Mutations in a minibinder against a stage 0 sporulation protein A homolog

The starting design was a helical minibinder of 94 residues, modelled with its first and fourth helices against a stage 0 sporulation protein A homolog from Eubacteriales. All structures and binding effects described here were predicted by computation, and none was measured.

Target sequence: MTNKINFSAIVVEDEKLIAKNIIKNIYRANENFEVIGTASNGKEALELIESFLPNIVLTDICMPVMDGLELSKFIFEKYPFIHCVIISGHSDFSYAKTAIRYGVSDYLLKPINLGELTTTLDTIEKNLLANQNDFKVDEFSYKKPNEIVELVTEYIKNNYHETIDLAALASHFGFSISYLTKIFTKYMNMTPSKFIKEYRINISKQLLWNFSLPISTVGEKVGYPDQFHFSKTFKQITGMSPSDYREQLKLIN

Starting binder sequence: MSEEEKELAMARALAHLYNILRYMPDEELEEILKELENKENKKELIELFKEMLKEEGFDFDFLPEEESDEFLEIVASFIKKLKEIRERLKKLRQ

Co-folded model of the target and the binder:
Amino acid sequence: MTNKINFSAIVVEDEKLIAKNIIKNIYRANENFEVIGTASNGKEALELIESFLPNIVLTDICMPVMDGLELSKFIFEKYPFIHCVIISGHSDFSYAKTAIRYGVSDYLLKPINLGELTTTLDTIEKNLLANQNDFKVDEFSYKKPNEIVELVTEYIKNNYHETIDLAALASHFGFSISYLTKIFTKYMNMTPSKFIKEYRINISKQLLWNFSLPISTVGEKVGYPDQFHFSKTFKQITGMSPSDYREQLKLIN
Amino acid sequence: MSEEEKELAMARALAHLYNILRYMPDEELEEILKELENKENKKELIELFKEMLKEEGFDFDFLPEEESDEFLEIVASFIKKLKEIRERLKKLRQ
């Protein structure tokens, strides 16, 4: 069975009825886009963007707190892989020249014409699909959530013996820590912090078979230089101290 | 054509051009940026960009000469931003 790729969208509109109409038109225009969130201003939109890293953001210009031009500038400067589409009323058109500088993917007028929206979404879909097949796609392409989790997992497996800073790890992959935690938890059924602890403890169980290794040395080898911290964490995960665990192993042969 | 319609056409032309540029190889982006810094090639570059847009199905048939410098300045800023992002991504791959 083929898994269909859905591209994620966020709609930013301060009037709820207008937002619902935009959402309906998105689904009518291109079934490969899924609206994963709505926001009533640019500040709420930034929180959703950092949490979900959508493929596309459709935003009104005139909104309270943070307007759509400020939002488009932030997206252009921080998340340039996200496609930003501006939706404007005629009275707001005078700001079009400013929006040009922020690399928006399209500029649509209210009321939204279904034909124009269809063309916009089909063009963005074409670009997103072509990026997946380009020889240099991975230099600029967004990464799917499961690919991000695989990369993070591989990093942890290769670096567990040293301190792992989750904020630095998220920054290494270009994400907020809240986004990393969300997608990691979705695909692994545990937080990155918990995964690190369980991975280290599982490795330490193997090292405890070497009866000549002091408990402190086992802890140090799996990334816990403080023996007290190692023993506490080991007991939290396994239900017993490392010493008691080792005594159990000796009884088995 | 109203002033609002001209601004919309300009905004959409630049938006479509950015979408083309964001997927270009580094070598082509460098060549275009080098040409943008050489002001002797202004008319040829504008015709090149119009052809690129036409190949994507977007006709852009009006650009007043007084706005051509701003148009090219914005395109140059797109390429500089793309290069900045790509340098960060190369560090992540190491």

Helix 1 of the binder ran from the target's Phe93 past Ile100 and along the segment from Gly103 to Tyr107, reaching His83. Helix 4 lay against the target's Phe76, Glu77, Pro80, Ile100 and Arg101. Each new design was made by mutating the best binder so far, called the working design, and was compared with it.

The first design changed arginine 88 to lysine, in helix 4, where the arginine had no steady contact with the target. It ranked about the same and was not kept. The lysine also made no lasting contact, as might be expected when one positive side chain replaces another outside the interface.

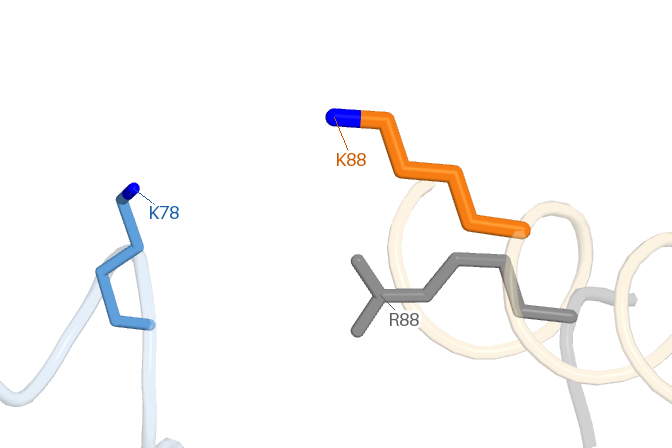
Arginine 88 to lysine beside the target's Lys78, with the old side chain in gray, the new one in orange and target residues in blue. The close-ups each come from a single predicted structure, whose polar contacts are dashed; the text counts only contacts that most of the models share.

The mutation of asparagine 19 to histidine, in helix 1, replaced a residue that hydrogen-bonded to both the backbone and the side chain of the target's Ser105. This design ranked far worse, and the binder could not be placed reliably. The larger, rigid ring probably could not reproduce the bonding geometry of the compact amide.

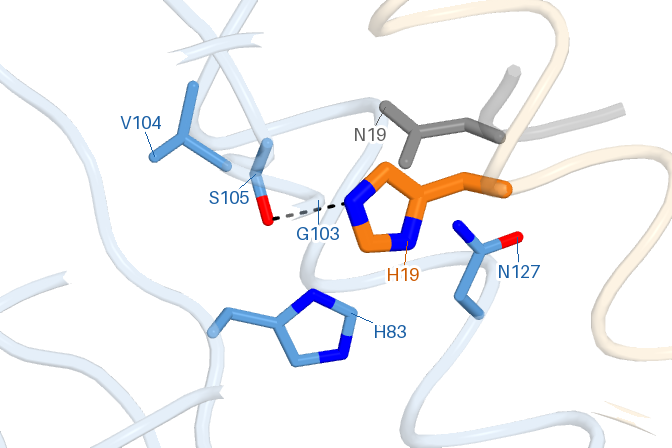
Asparagine 19 to histidine, with the target's His83, Val104 and Ser105.

Another design combined arginine 12 to lysine, alanine 15 to glutamate, glutamate 73 to isoleucine and isoleucine 74 to valine. Arg12 had formed a salt bridge with the target's Asp106, Ala15 had rested on its Val104 and Ser105, and Ile74 had met its Ile100 and Arg101, while Glu73 had no regular partner. The result ranked far worse, with no dependable binding mode. Burying a glutamate near the target's Asp106 may have been costly, but no single mutation could be blamed.

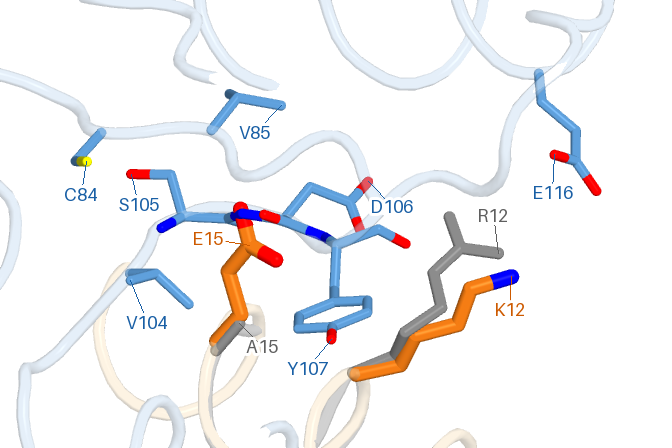
Alanine 15 to glutamate and arginine 12 to lysine, laid onto the earlier pose, with the target's Val104, Ser105, Asp106 and Glu116.

Leucine 89 to phenylalanine altered a helix 4 residue that had stayed clear of the target. The ranking was essentially unchanged, so leucine remained. The binder shifted and the ring reached the target's Pro80, but this added contact brought no evident benefit.

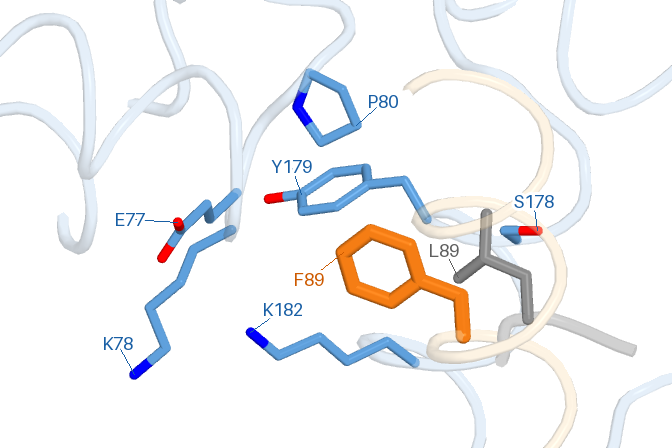
Leucine 89 to phenylalanine, with the old binder laid onto the new pose, near the target's Glu77, Lys78 and Pro80.

In helix 3, glutamate 56 to valine replaced the salt-bridge partner of the target's Lys126. This design ranked level with the working design and was set aside. Valine made no steady contact, suggesting that the bridge had contributed little, as is common for charge pairs exposed to water.

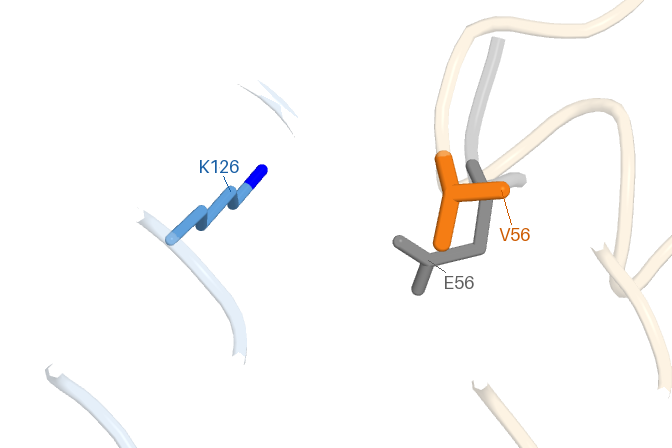
Glutamate 56 to valine, with the target's Lys126.

Leucine 8 to alanine changed a helix 1 side chain that had nestled among the target's Phe93, Tyr107 and Leu109. It ranked far worse, and the position of the binder became uncertain. A methyl group was presumably too small to fill this hydrophobic site.

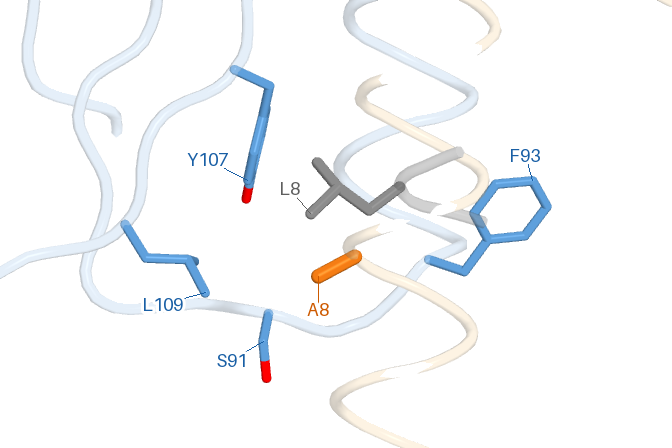
Leucine 8 to alanine, with the target's Ser91, Phe93, Tyr107 and Leu109.

The next design carried alanine 15 to methionine, isoleucine 20 to asparagine, phenylalanine 78 to glutamine and isoleucine 85 to valine. On the target, Ala15 had touched Val104 and Ser105, Phe78 had covered Phe76 and Gly103, and Ile85 had met Pro80; Ile20 had no steady partner. The combination ranked better and became the working design.

In a shifted pose, Met15 kept the alanine's contacts and extended to the target's Ala96, Ala99, Ile100, Asp106 and Tyr107. Gln78 hydrogen-bonded to the backbone of the target's Ile100, Val85 lay against its Phe76, Glu77 and Pro80, and Asn20 remained outside the interface. The binder's Leu89 reached the target's Pro80, although Tyr18 left its Phe76 and Lys81 came close to its like-charged Arg101. Methionine filling a largely nonpolar hollow was a plausible source of the gain, but its share was not isolated.

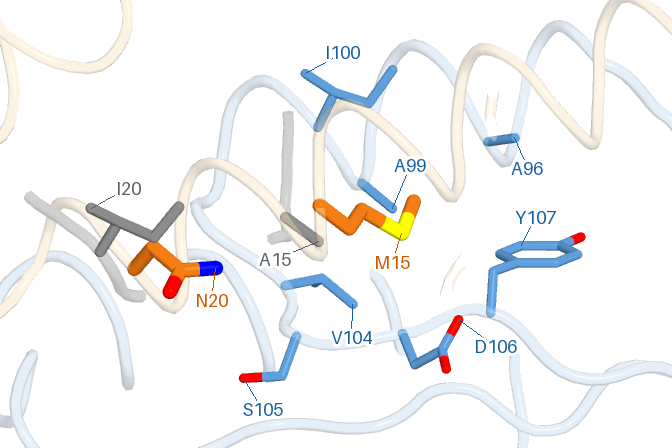
Alanine 15 to methionine and isoleucine 20 to asparagine, with the target's Ala96, Ala99, Ile100 and Val104 to Tyr107.

Alanine 11 to glutamate was then tried in helix 1, where the alanine sat against the target's Phe93 and Ile100. The design ranked far worse and yielded no trustworthy complex. A larger, charged group probably fitted poorly against these nonpolar side chains, which could not compensate it for lost water.

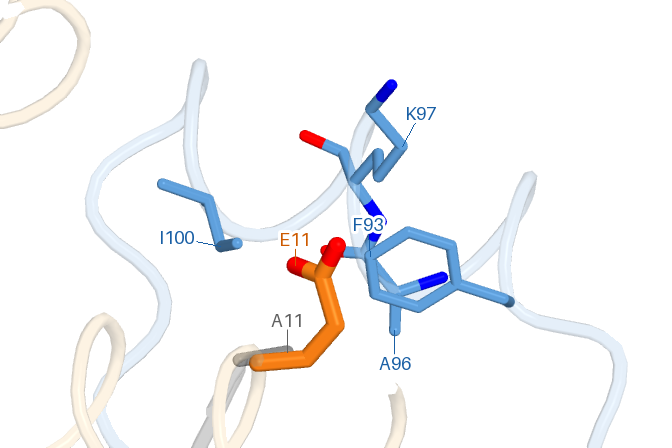
Alanine 11 to glutamate, laid onto the earlier pose, with the target's Phe93, Ala96, Lys97 and Ile100.

Arginine 12 to glutamate reversed the charge of a residue that now formed salt bridges with the target's Asp106 and Glu116 and a hydrogen bond to its Tyr107 backbone. This too ranked far worse, leaving the binding mode unresolved. Glutamate would likely be repelled by the acidic pair and could not donate the hydrogen bond.

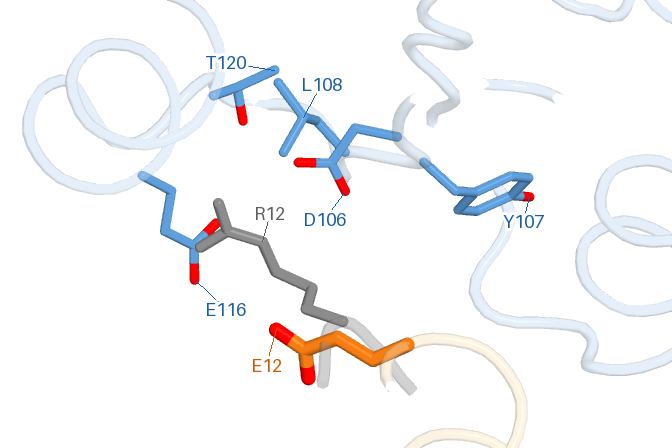
Arginine 12 to glutamate, with the target's Asp106, Tyr107 and Glu116.

Glutamate 4 to lysine, glutamate 7 to leucine, arginine 22 to aspartate and leucine 92 to serine were introduced together. Glu4 had grazed the target's Ser91, Glu7 had leaned on its Phe93, and Leu92 had no lasting contact. Arg22 had hydrogen-bonded to the target's His83 and Ser105 and to the backbone of its Pro80 and Ile82. The design ranked far worse and could not be positioned with confidence. Loss of the arginine's network was the likeliest cause, since aspartate is short and cannot donate to backbone carbonyls, though this mutation was not tested alone.

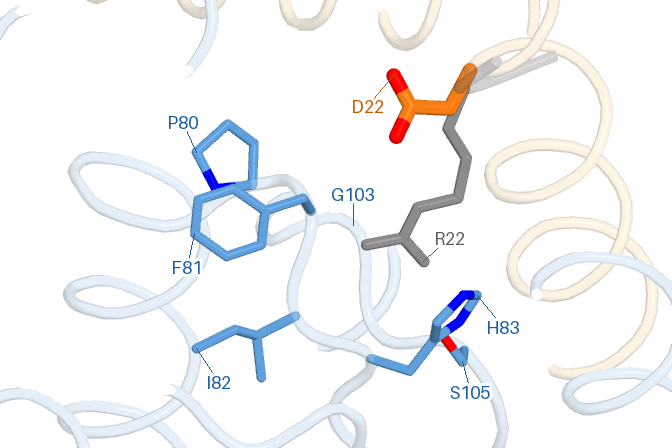
Arginine 22 to aspartate, laid onto the earlier pose, with the target's Pro80, Ile82, His83 and Ser105.

A further design joined glutamate 7 to histidine, alanine 11 to histidine, glutamate 56 to isoleucine and arginine 86 to lysine. Glu7 and Ala11 had both touched the target's Phe93, and Ala11 also its Ile100; Glu56 had only brushed its Thr123 and Lys126, and Arg86 had no steady partner. This set ranked worse. His11 added contacts with the target's Ala96 and Lys97, and Lys86 reached its Phe140. However, His7 scarcely met the target's Phe93, Ile56 only skimmed its Thr123, and the binder's Val85 lost its hold on the target's Phe76. Crowding at position 11 would agree with the glutamate result there, but the other mutations may have contributed.

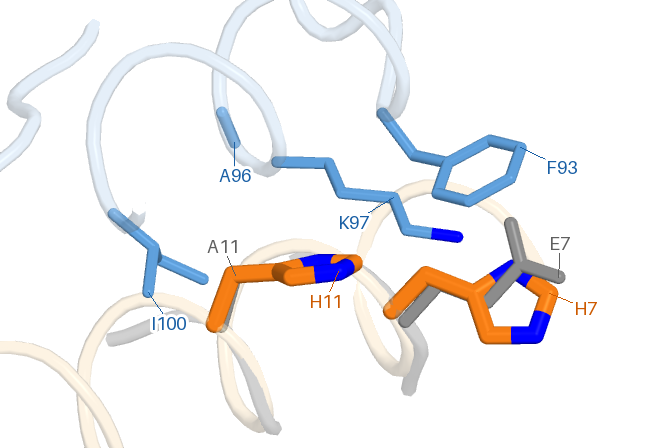
Alanine 11 to histidine and glutamate 7 to histidine, with the target's Phe93, Ala96, Lys97 and Ile100.

Leucine 8 to tryptophan replaced a side chain that now lay against the target's Tyr107 and Leu109. The design ranked better, and the mutation was carried forward. Trp8 kept those contacts, added the target's Ser91 and Ala96, and hydrogen-bonded to the Ser91 backbone, while the binder's Met15 lost touch with the target's Ala99. Alongside the alanine result, this suggested a site that rewarded nonpolar bulk and could also satisfy the indole NH.

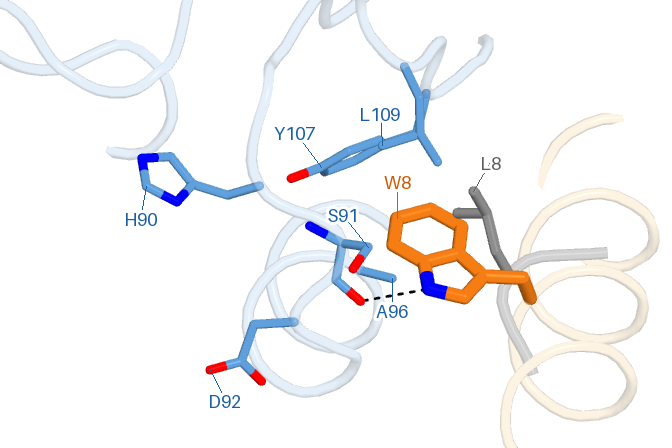
Leucine 8 to tryptophan, with the target's Ser91, Ala96, Tyr107 and Leu109.

Lysine 81 to glutamine, in helix 4, concerned a residue that rested on the target's Phe76 close to its positive Arg101. It ranked better, giving a new working design. Glutamine preserved the Phe76 contact and probably relieved the repulsion. Further along the helix, Val85, Leu89 and Leu92 gained contacts with the target's Glu77, Phe140 and Tyr142 respectively, although Trp8 parted from its Leu109.

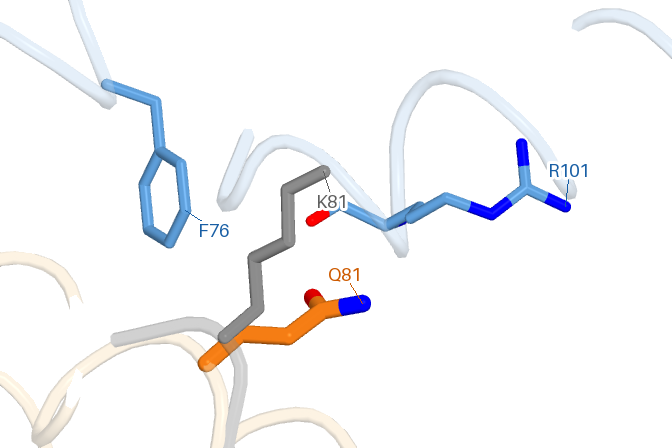
Lysine 81 to glutamine, with the target's Phe76 and Arg101.

Leucine 14 to tyrosine changed a helix 1 residue in contact with the target's Ile100. The design ranked far worse. Tyrosine still touched that isoleucine, and the binder's Tyr18 and Tyr23 gained the target's Phe76 and Asn127. Meanwhile, His16 lost contact with the target's Asp106, Gln78 no longer lay against its Ile100, and Arg93 lost a hydrogen bond to its Ser141 backbone. The bulkier ring may have disturbed the fit, but the contacts did not clearly explain so large a drop.

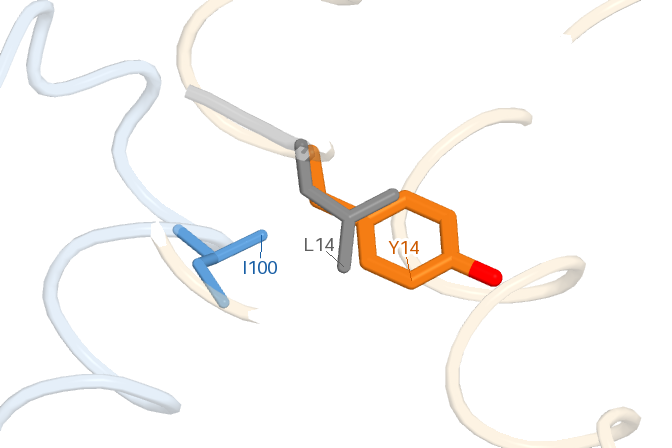
Leucine 14 to tyrosine, with the target's Ile100.

The best design overall was therefore the one that introduced Gln81 and retained Trp8, Met15, Asn20, Gln78 and Val85. It ranked far better than the start, and its interface was predicted with confidence.

Final binder sequence: MSEEEKEWAMARALMHLYNNLRYMPDEELEEILKELENKENKKELIELFKEMLKEEGFDFDFLPEEESDEFLEIVASQIKQLKEVRERLKKLRQ

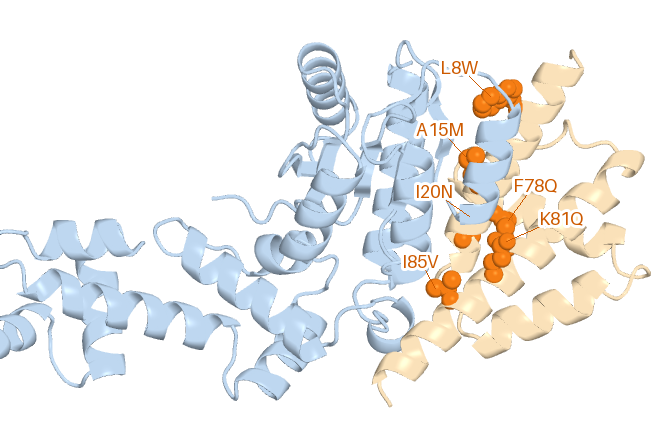
The final complex, with the target in pale blue, the binder in pale orange and side chains that differ from the start as orange spheres.

For this target, the predictions favored an interface carried mainly by helix 1. They preferred a large side chain, tryptophan among those tried, at position 8 beside the target's Ser91 and Tyr107, with a small alanine at 11 and leucine at 14 against its Ile100. Methionine at 15 suited the neighboring hollow, though it was tested only in combination. The favored polar anchors were Arg12 facing the target's Asp106 and Glu116, Asn19 bonding to its Ser105 and, less directly established, Arg22 beside its His83. On helix 4, neutral glutamine was preferred to lysine at 81, near the target's Arg101, and the best design also had Gln78 bonding to the target's backbone and Val85 against its Phe76 and Pro80. The single substitutions at 56, 88 and 89 made little difference. The predictions argued against shrinking position 8, placing acidic residues at 11 or 12, and putting rings at 14 or 19, and more tentatively against acids at 15 or 22.